Side-chain substitutions in a minibinder against a PIN domain-containing protein

The target is a PIN domain-containing protein from Pseudomonadota, with the sequence: MPNLPFPRVVLDTNTVMALWLFEDPALARLRDAIEVRQFTLVTRADALDELRHVLAYRQFGVAAERQAAILTGYAARVTLLPDRDGPALVDAPAQALPALPLCRDRDDQKFLEIARDGEASHLISRDKALLKLNRHRLLRSLFAVLTPENFAQAFASR

The starting minibinder has the sequence: NLLKAVYNAFMKLVNEGFTKEEAKEKFEEYLEKYPDEDREEMRELFEIMIKFFPKLIRRYGNQ

Predicted starting complex, target first:
């Protein structure tokens, strides 16, 4: 199947941390698949900024060079969507973006936006508030919300 | 590395659906595998995981 795009996937910040800061052994297969580019990661500058702040959380005690290595490595793997504050093209109001459900945690709303705007097939999270939205009426035609474990199983089955 | 060990224990307890207080009790059992000199640092890291990942932990009953 030449020229078909790889599946586009969004990771929430905690999943990125689990993959590359904590090196969660349950996620080793998923980490390997990402590192050999079996699918495309999509993100936005505000989500990268959140990752930067989280890696610098003083109480984790992560050395500055490791913080930078993780952030740079992740940034090199992602496709970056336009900044919401970037140059605006002529809006196409009749093609307004599909509505999204509200996540109870407002800080996580950006991941729903990124998955919609990036036309991802999956948003990957262990956050129960995001996972409750899987198969929500507004998301059924857009993307699934799965744990990294369930996504890895589904990906291996395709 | 104690950070990874505490993270792994925290995630196991989260995945089992324990409340915050239940998870703290179960974590004390986990500490029995580690030398006494590491246990207080591990408790501090566990509290940090709870504080940093509060949306991952469910409270028993109606969270």
């Amino acid at each position: 199947m030449p020229n078909l795009p790889f599946p586009r996937v969004v990771l929430d910040t905690n999943t990125v941390m689990a993959l590359w800061l904590f090196e969660d052994p349950a996620l080793a297969r998923l980490r390997d698949a990402i590192e050999v580019r079996q699918f495309t990661l999509v993100t936005r500058a505000d989500a990268l900024d959140e990752l930067r702040h989280v890696l610098a959380y003083r109480q984790f005690g992560v050395a500055a060079e490791r913080q930078a290595a993780i952030l740079t490595g992740y940034a090199a793997r992602v496709t970056l969507l336009p900044d919401r504050d970037g140059p605006a093209l002529v809006d196409a109001p009749a093609q307004a973006l599909p509505a999204l459900p509200l996540c109870r945690d407002r800080d996580d709303q950006k991941f729903l936006e990124i998955a919609r705007d990036g036309e991802a097939s999956h948003l990957i999270s262990r956050d129960k508030a995001l996972l409750k939205l899987n198969r929500h009426r507004l998301l059924r035609s857009l993307f699934a919300v799965l744990t990294p474990e369930n996504f890895a199983q589904a990906f291996a089955s395709r | 590395n104690l950070l990874k060990a505490v993270y792994n224990a925290f995630m196991k307890l989260v995945n089992e659906g324990f409340t915050k207080e239940e998870a703290k009790e179960k974590f004390e059992e986990y500490l029995e595998k580690y030398p006494d000199e590491d246990r207080e640092e591990m408790r501090e890291l566990f509290e940090i995981m709870i504080k940093f990942f509060p949306k991952l932990i469910r409270r028993y009953g109606n969270q």

No binding measurements enter this account, and every structure and outcome in it is a computed prediction.

The first design carries L56E, in a binder loop where the leucine rests against target R126. Incorporating L56E is predicted to leave affinity about the same, so the starting sequence remains the working design, the one on which further substitutions are made. The glutamate also lies against R126, and binder F52 gains a contact with target N14. Although glutamate and arginine carry opposite charges, no salt bridge forms between them, which may be why the acid brings no advantage.

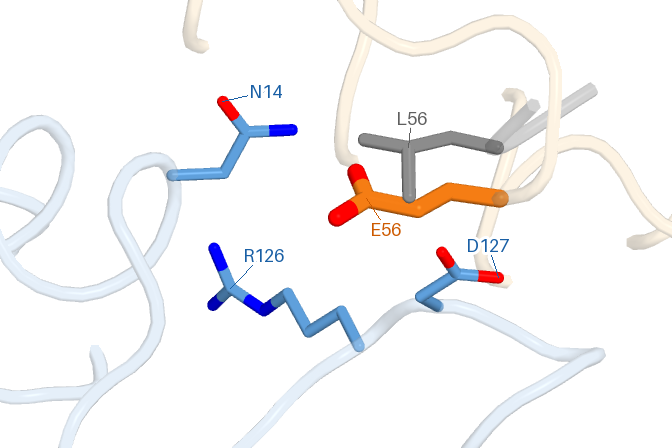
L56E near target N14, R126 and D127, with the old side chain in gray, the new one in orange and target residues in blue. Here and below, any dashes link polar atoms that lie close in one sampled model; some don't hold up in repeat predictions, and the text doesn't count them.

F53L replaces a loop phenylalanine that touches target N14 and F22. Of the two, the working design and the F53L variant, neither is predicted to be the better binder, and F53 stays. The variant cannot be placed reliably on the target, so it is unclear whether leucine takes over the contacts of the ring.

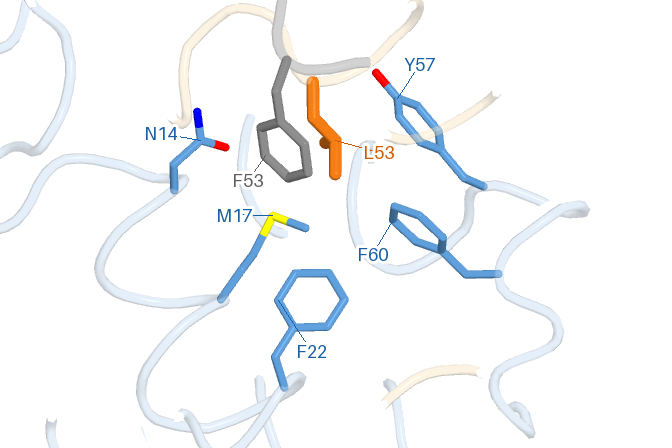
F53L with target N14, M17, F22, Y57 and F60.

L56Y returns to the loop leucine beside target R126 and makes it aromatic. Our model suggests that L56Y enhances recognition of the target, and the variant becomes the working design. The tyrosine keeps the contact with R126, while binder N8 now meets target P25. A flat ring may offer the arginine a broader surface than leucine or glutamate does, though the added contact elsewhere could also contribute.

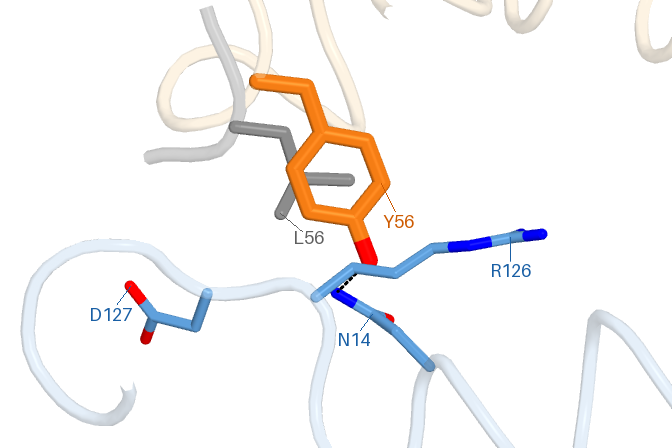
L56Y with target N14, R126 and D127.

The next design combines L3I, F52M and Y56E. Beforehand, L3 in binder helix 1 touches target F22, F52 in helix 3 sits against target M17, V54, Y57 and F60, and Y56 lies on target R126. Scoring the combination suggests poorer predicted binding, and it is set aside. No dependable pose emerges. Two hydrophobic contacts are reshaped and the favorable tyrosine is removed at once, so the loss cannot be assigned to any one substitution.

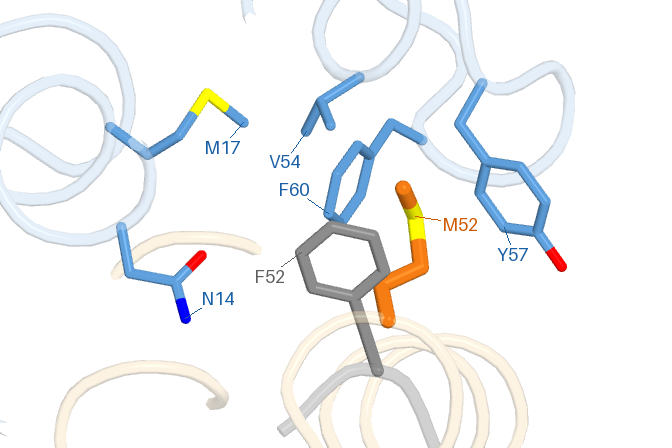
F52M with target N14, M17, V54, Y57 and F60.

I48G removes a side chain in binder helix 3 that leans on target Q59 and F60. Incorporating I48G is expected to boost affinity, and the substitution is carried forward. The glycine only grazes target Y57, Q59 and F60, but binder M49 now reaches target F60 and binder Y7 gains a hydrogen bond to target D24. Glycine usually costs a helix some stability, so the gain suggests that space matters here: without the isoleucine, the helix may settle more comfortably against the target.

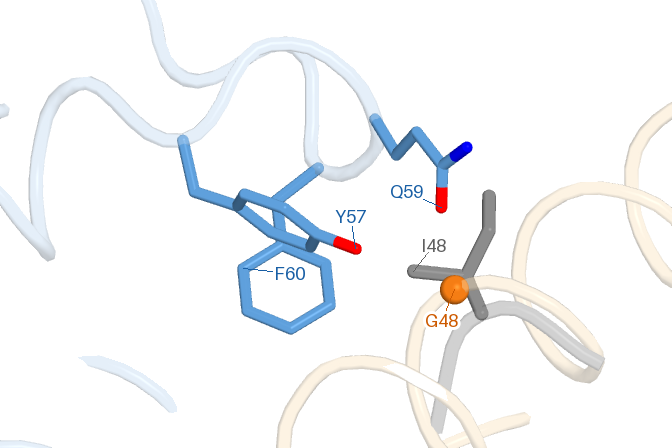
I48G with target Y57, Q59 and F60.

L45I, F52L and Y56D are then made together. In binder helix 3, L45 touches target F60, and F52 lies against target M17, V54, Y57 and F60; in the loop, Y56 rests on target R126. Between this variant and the working design, the better predicted binder is the variant, and all three substitutions are kept.

The binder shifts on the target. Its I45 only brushes target Q59 and F60, its L52 fits against target N14, M17, F22, V54 and F60, and its D56 forms a salt bridge with target K128. Binder K51 gains a contact with target Y57, whereas binder F53 leaves target F22 and binder K55 loses its salt bridges to target D105 and D108. The leucine's fit and the new charge pair may outweigh those losses, but their separate contributions are unknown.

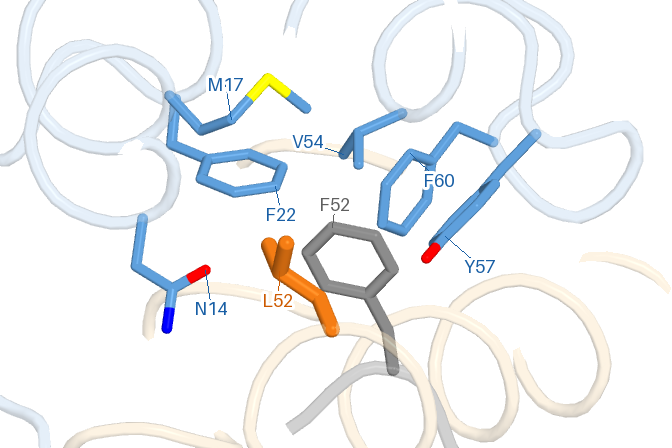
F52L with target N14, M17, F22, V54, Y57 and F60.

K51E reverses the charge of the helix 3 lysine that lies against target Y57. The model suggests that K51E hinders recognition of the target, so the lysine is retained. In a shifted pose, the glutamate forms a hydrogen bond with target Q59, while binder K55 pairs with target D108 and touches target D127. These additions apparently do not make up for the lysine, whose long chain and positive charge both suit an aromatic neighbor.

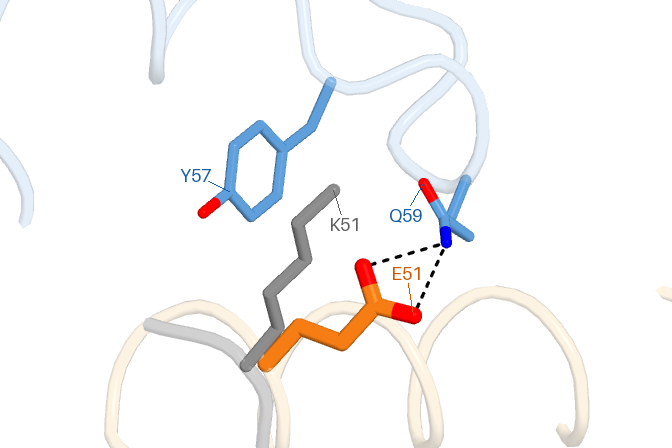
K51E with target Y57 and Q59.

Y60H alters a loop tyrosine near the binder's C-terminus that contacts target K128. Scoring Y60H suggests essentially unchanged binding in the model, and the working design stands. The histidine finds no consistent partner on the target, which implies that the tyrosine's contact with K128 contributes little.

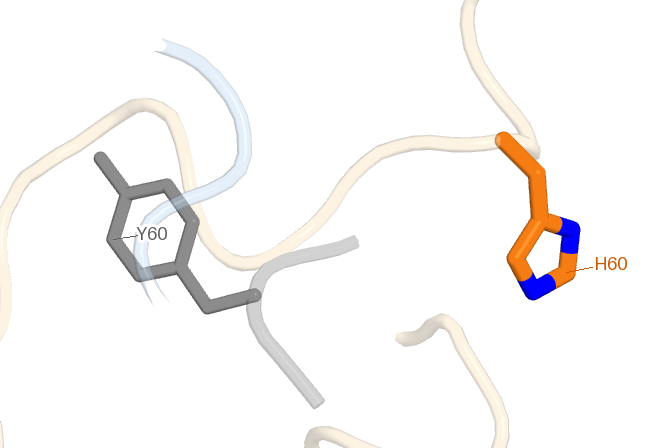
Y60H with the old binder laid onto the new pose and no target residue near enough to be drawn.

E44S shortens a helix 3 glutamate that forms a salt bridge with target R58. Incorporating E44S is not predicted to alter affinity appreciably, and it is not adopted. The pose moves, and the serine makes a hydrogen bond to the backbone of target Q59. The backbone of binder I45 does the same, and binder R59 comes to rest on target K128. The new contacts may roughly compensate for the lost salt bridge.

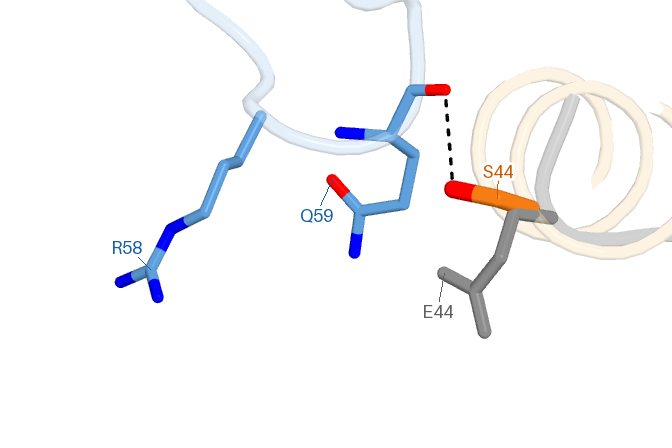
E44S with target R58 and Q59.

L3V trims the helix 1 leucine, which at this stage touches target L21, F22 and F60. Of the two sequences, the working design is the better predicted binder, and L3 stays. With the binder repositioned, valine reaches only target F22, although binder F53 also regains its contact with that residue. Valine is one carbon smaller and branches closer to the backbone, so it probably cannot span this hydrophobic patch.

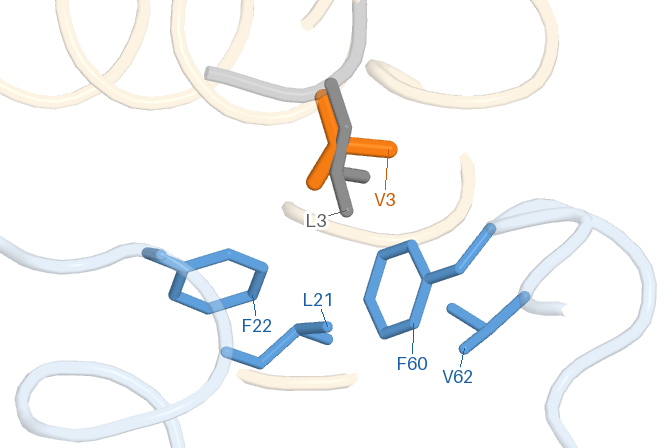
L3V with target L21, F22, F60 and V62.

G48W puts tryptophan in place of the helix 3 glycine that lightly touches target Y57, Q59 and F60. Our model suggests that G48W severely hinders recognition, and the glycine is kept. The variant has no trustworthy pose from which to read contacts. Crowding is nevertheless a reasonable inference, since glycine is favored over both isoleucine and tryptophan at this position.

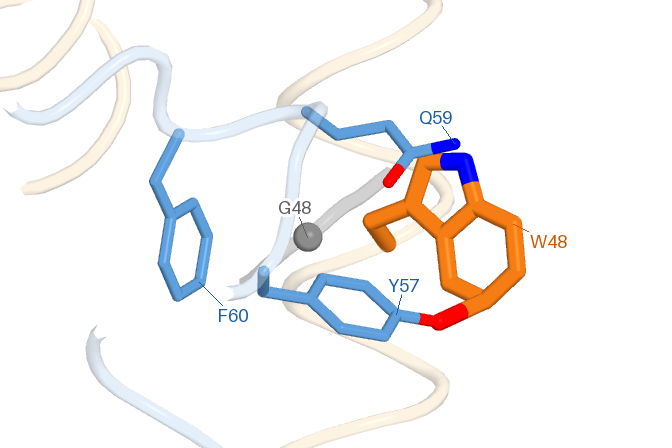
G48W with target Y57, Q59 and F60.

Another design joins L3W, Y7W and E44T. In the working design, L3 contacts target L21, F22 and F60, and E44 pairs with target R58. Binder Y7, in helix 1, lies against target F22 and D24 and makes hydrogen bonds to target D24 and R126. Scoring the three together points to far poorer predicted binding, and none is carried forward. The placement of the variant is uncertain. Two tryptophans may overfill the face of helix 1, and Y7W removes a hydroxyl group suited to hydrogen bonding, but the effects of the three substitutions cannot be separated.

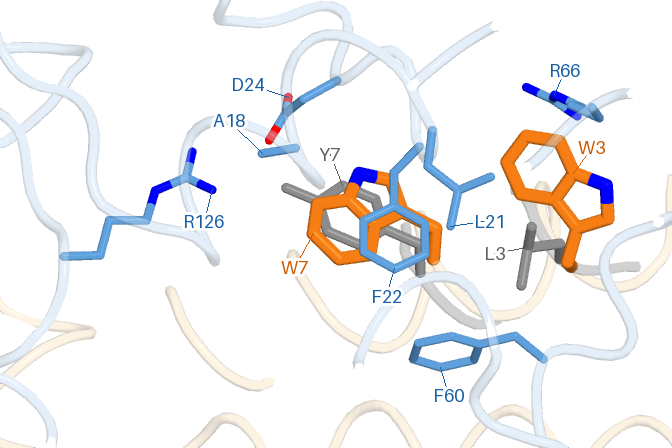
Y7W and L3W, with the variant laid onto the earlier design's pose, among target residues including L21, F22, D24, F60 and R126.

Q63M changes the binder's C-terminal residue, which has no persistent contact with the target. Incorporating Q63M is expected to make little difference to affinity, and the glutamine remains. The methionine only skims target T147, probably too lightly to bury much of its hydrophobic surface.

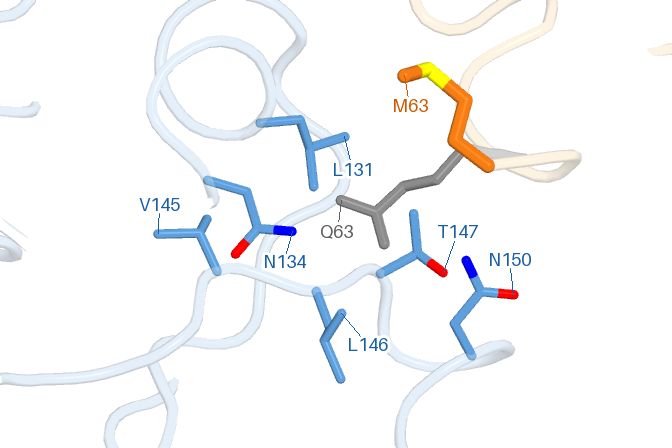
Q63M with target L131, N134, V145, L146, T147 and N150.

M11D introduces an acid into helix 1, where the methionine lies against target R126. Of the working design and this variant, the working design is predicted to be the better binder by a wide margin, and M11 is retained. The aspartate no longer rests on R126 and sits close to target D24, while binder K55 gains a contact with target D105. Repulsion between the two neighboring aspartates, added to the loss of the methionine's packing, is the likely cause.

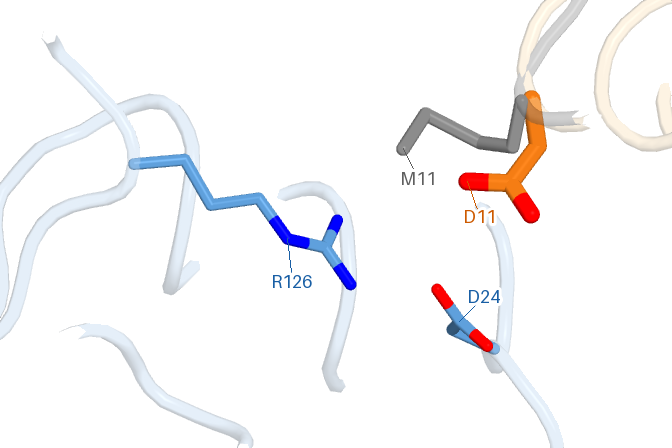
M11D with target D24 and R126.

G61P stiffens the binder's terminal loop at a glycine that makes only glancing contact with target T147 and E149. The model suggests that G61P has little effect on recognition, so the working design is unchanged. The proline settles against target K128, but, as with binder Y60, simply touching this lysine seems to count for little.

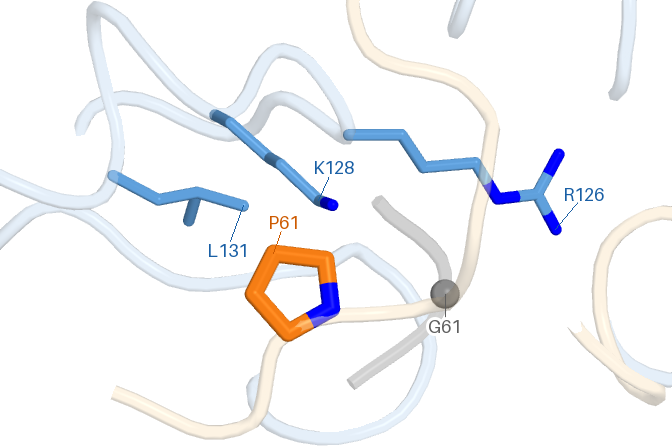
G61P with target R126, K128 and L131, the old binder being laid onto the new pose.

K4I replaces a helix 1 lysine that lies along target E23 and forms a salt bridge with it. Scoring K4I suggests better predicted binding, and the variant becomes the working design. The isoleucine makes only faint contact with target F22 and E23, but the pose shifts and binder R59 gains a salt bridge with target D127. The local contacts do not explain the improvement, which may arise from the repositioning of the binder as a whole.

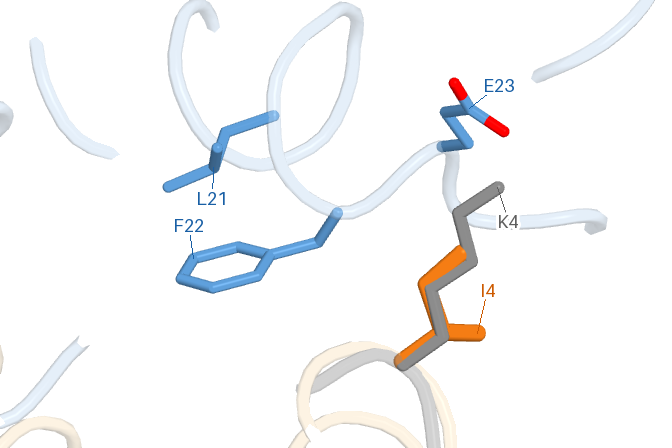
K4I with target L21, F22 and E23.

This design is the best overall. It is predicted to bind far better than the starting minibinder, and its interface is modelled with confidence. It differs from the start by K4I, L45I, I48G, F52L and L56D, the last reached by way of tyrosine.

Its sequence is: NLLIAVYNAFMKLVNEGFTKEEAKEKFEEYLEKYPDEDREEMREIFEGMIKLFPKDIRRYGNQ

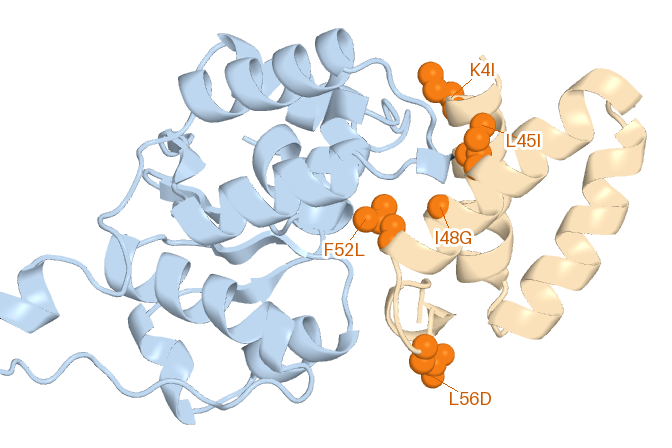
The whole final complex, with the target in pale blue, the binder in pale orange and the side chains that differ from the start as orange spheres.

The predictions favor a binder that covers the hydrophobic surface around target F22 and F60 with moderately sized nonpolar side chains. Binder L3, M49 and L52 fill this role, with leucine preferred to valine at position 3, although the leucine at 52 is supported only as part of a combined change. Beside them, binder Y7 supplies a ring against target F22 and hydrogen bonds to target D24 and R126. Methionine is preferred to aspartate at binder position 11, lysine to glutamate at 51, and glycine to either larger residue tried at 48.

Polar contacts complete the modelled interface. Binder E44 pairs with target R58, binder R59 pairs with target D108 and D127, and the backbone of the binder's terminal loop makes hydrogen bonds to target K128. Individual salt bridges can be dispensable, since the one at binder position 44 is lost without evident cost and the one at position 4 is lost with a predicted gain. What the predictions disfavor is bulk at binder position 48, an acid at 11 or 51, and a side chain at position 3 too short to reach across target L21, F22 and F60.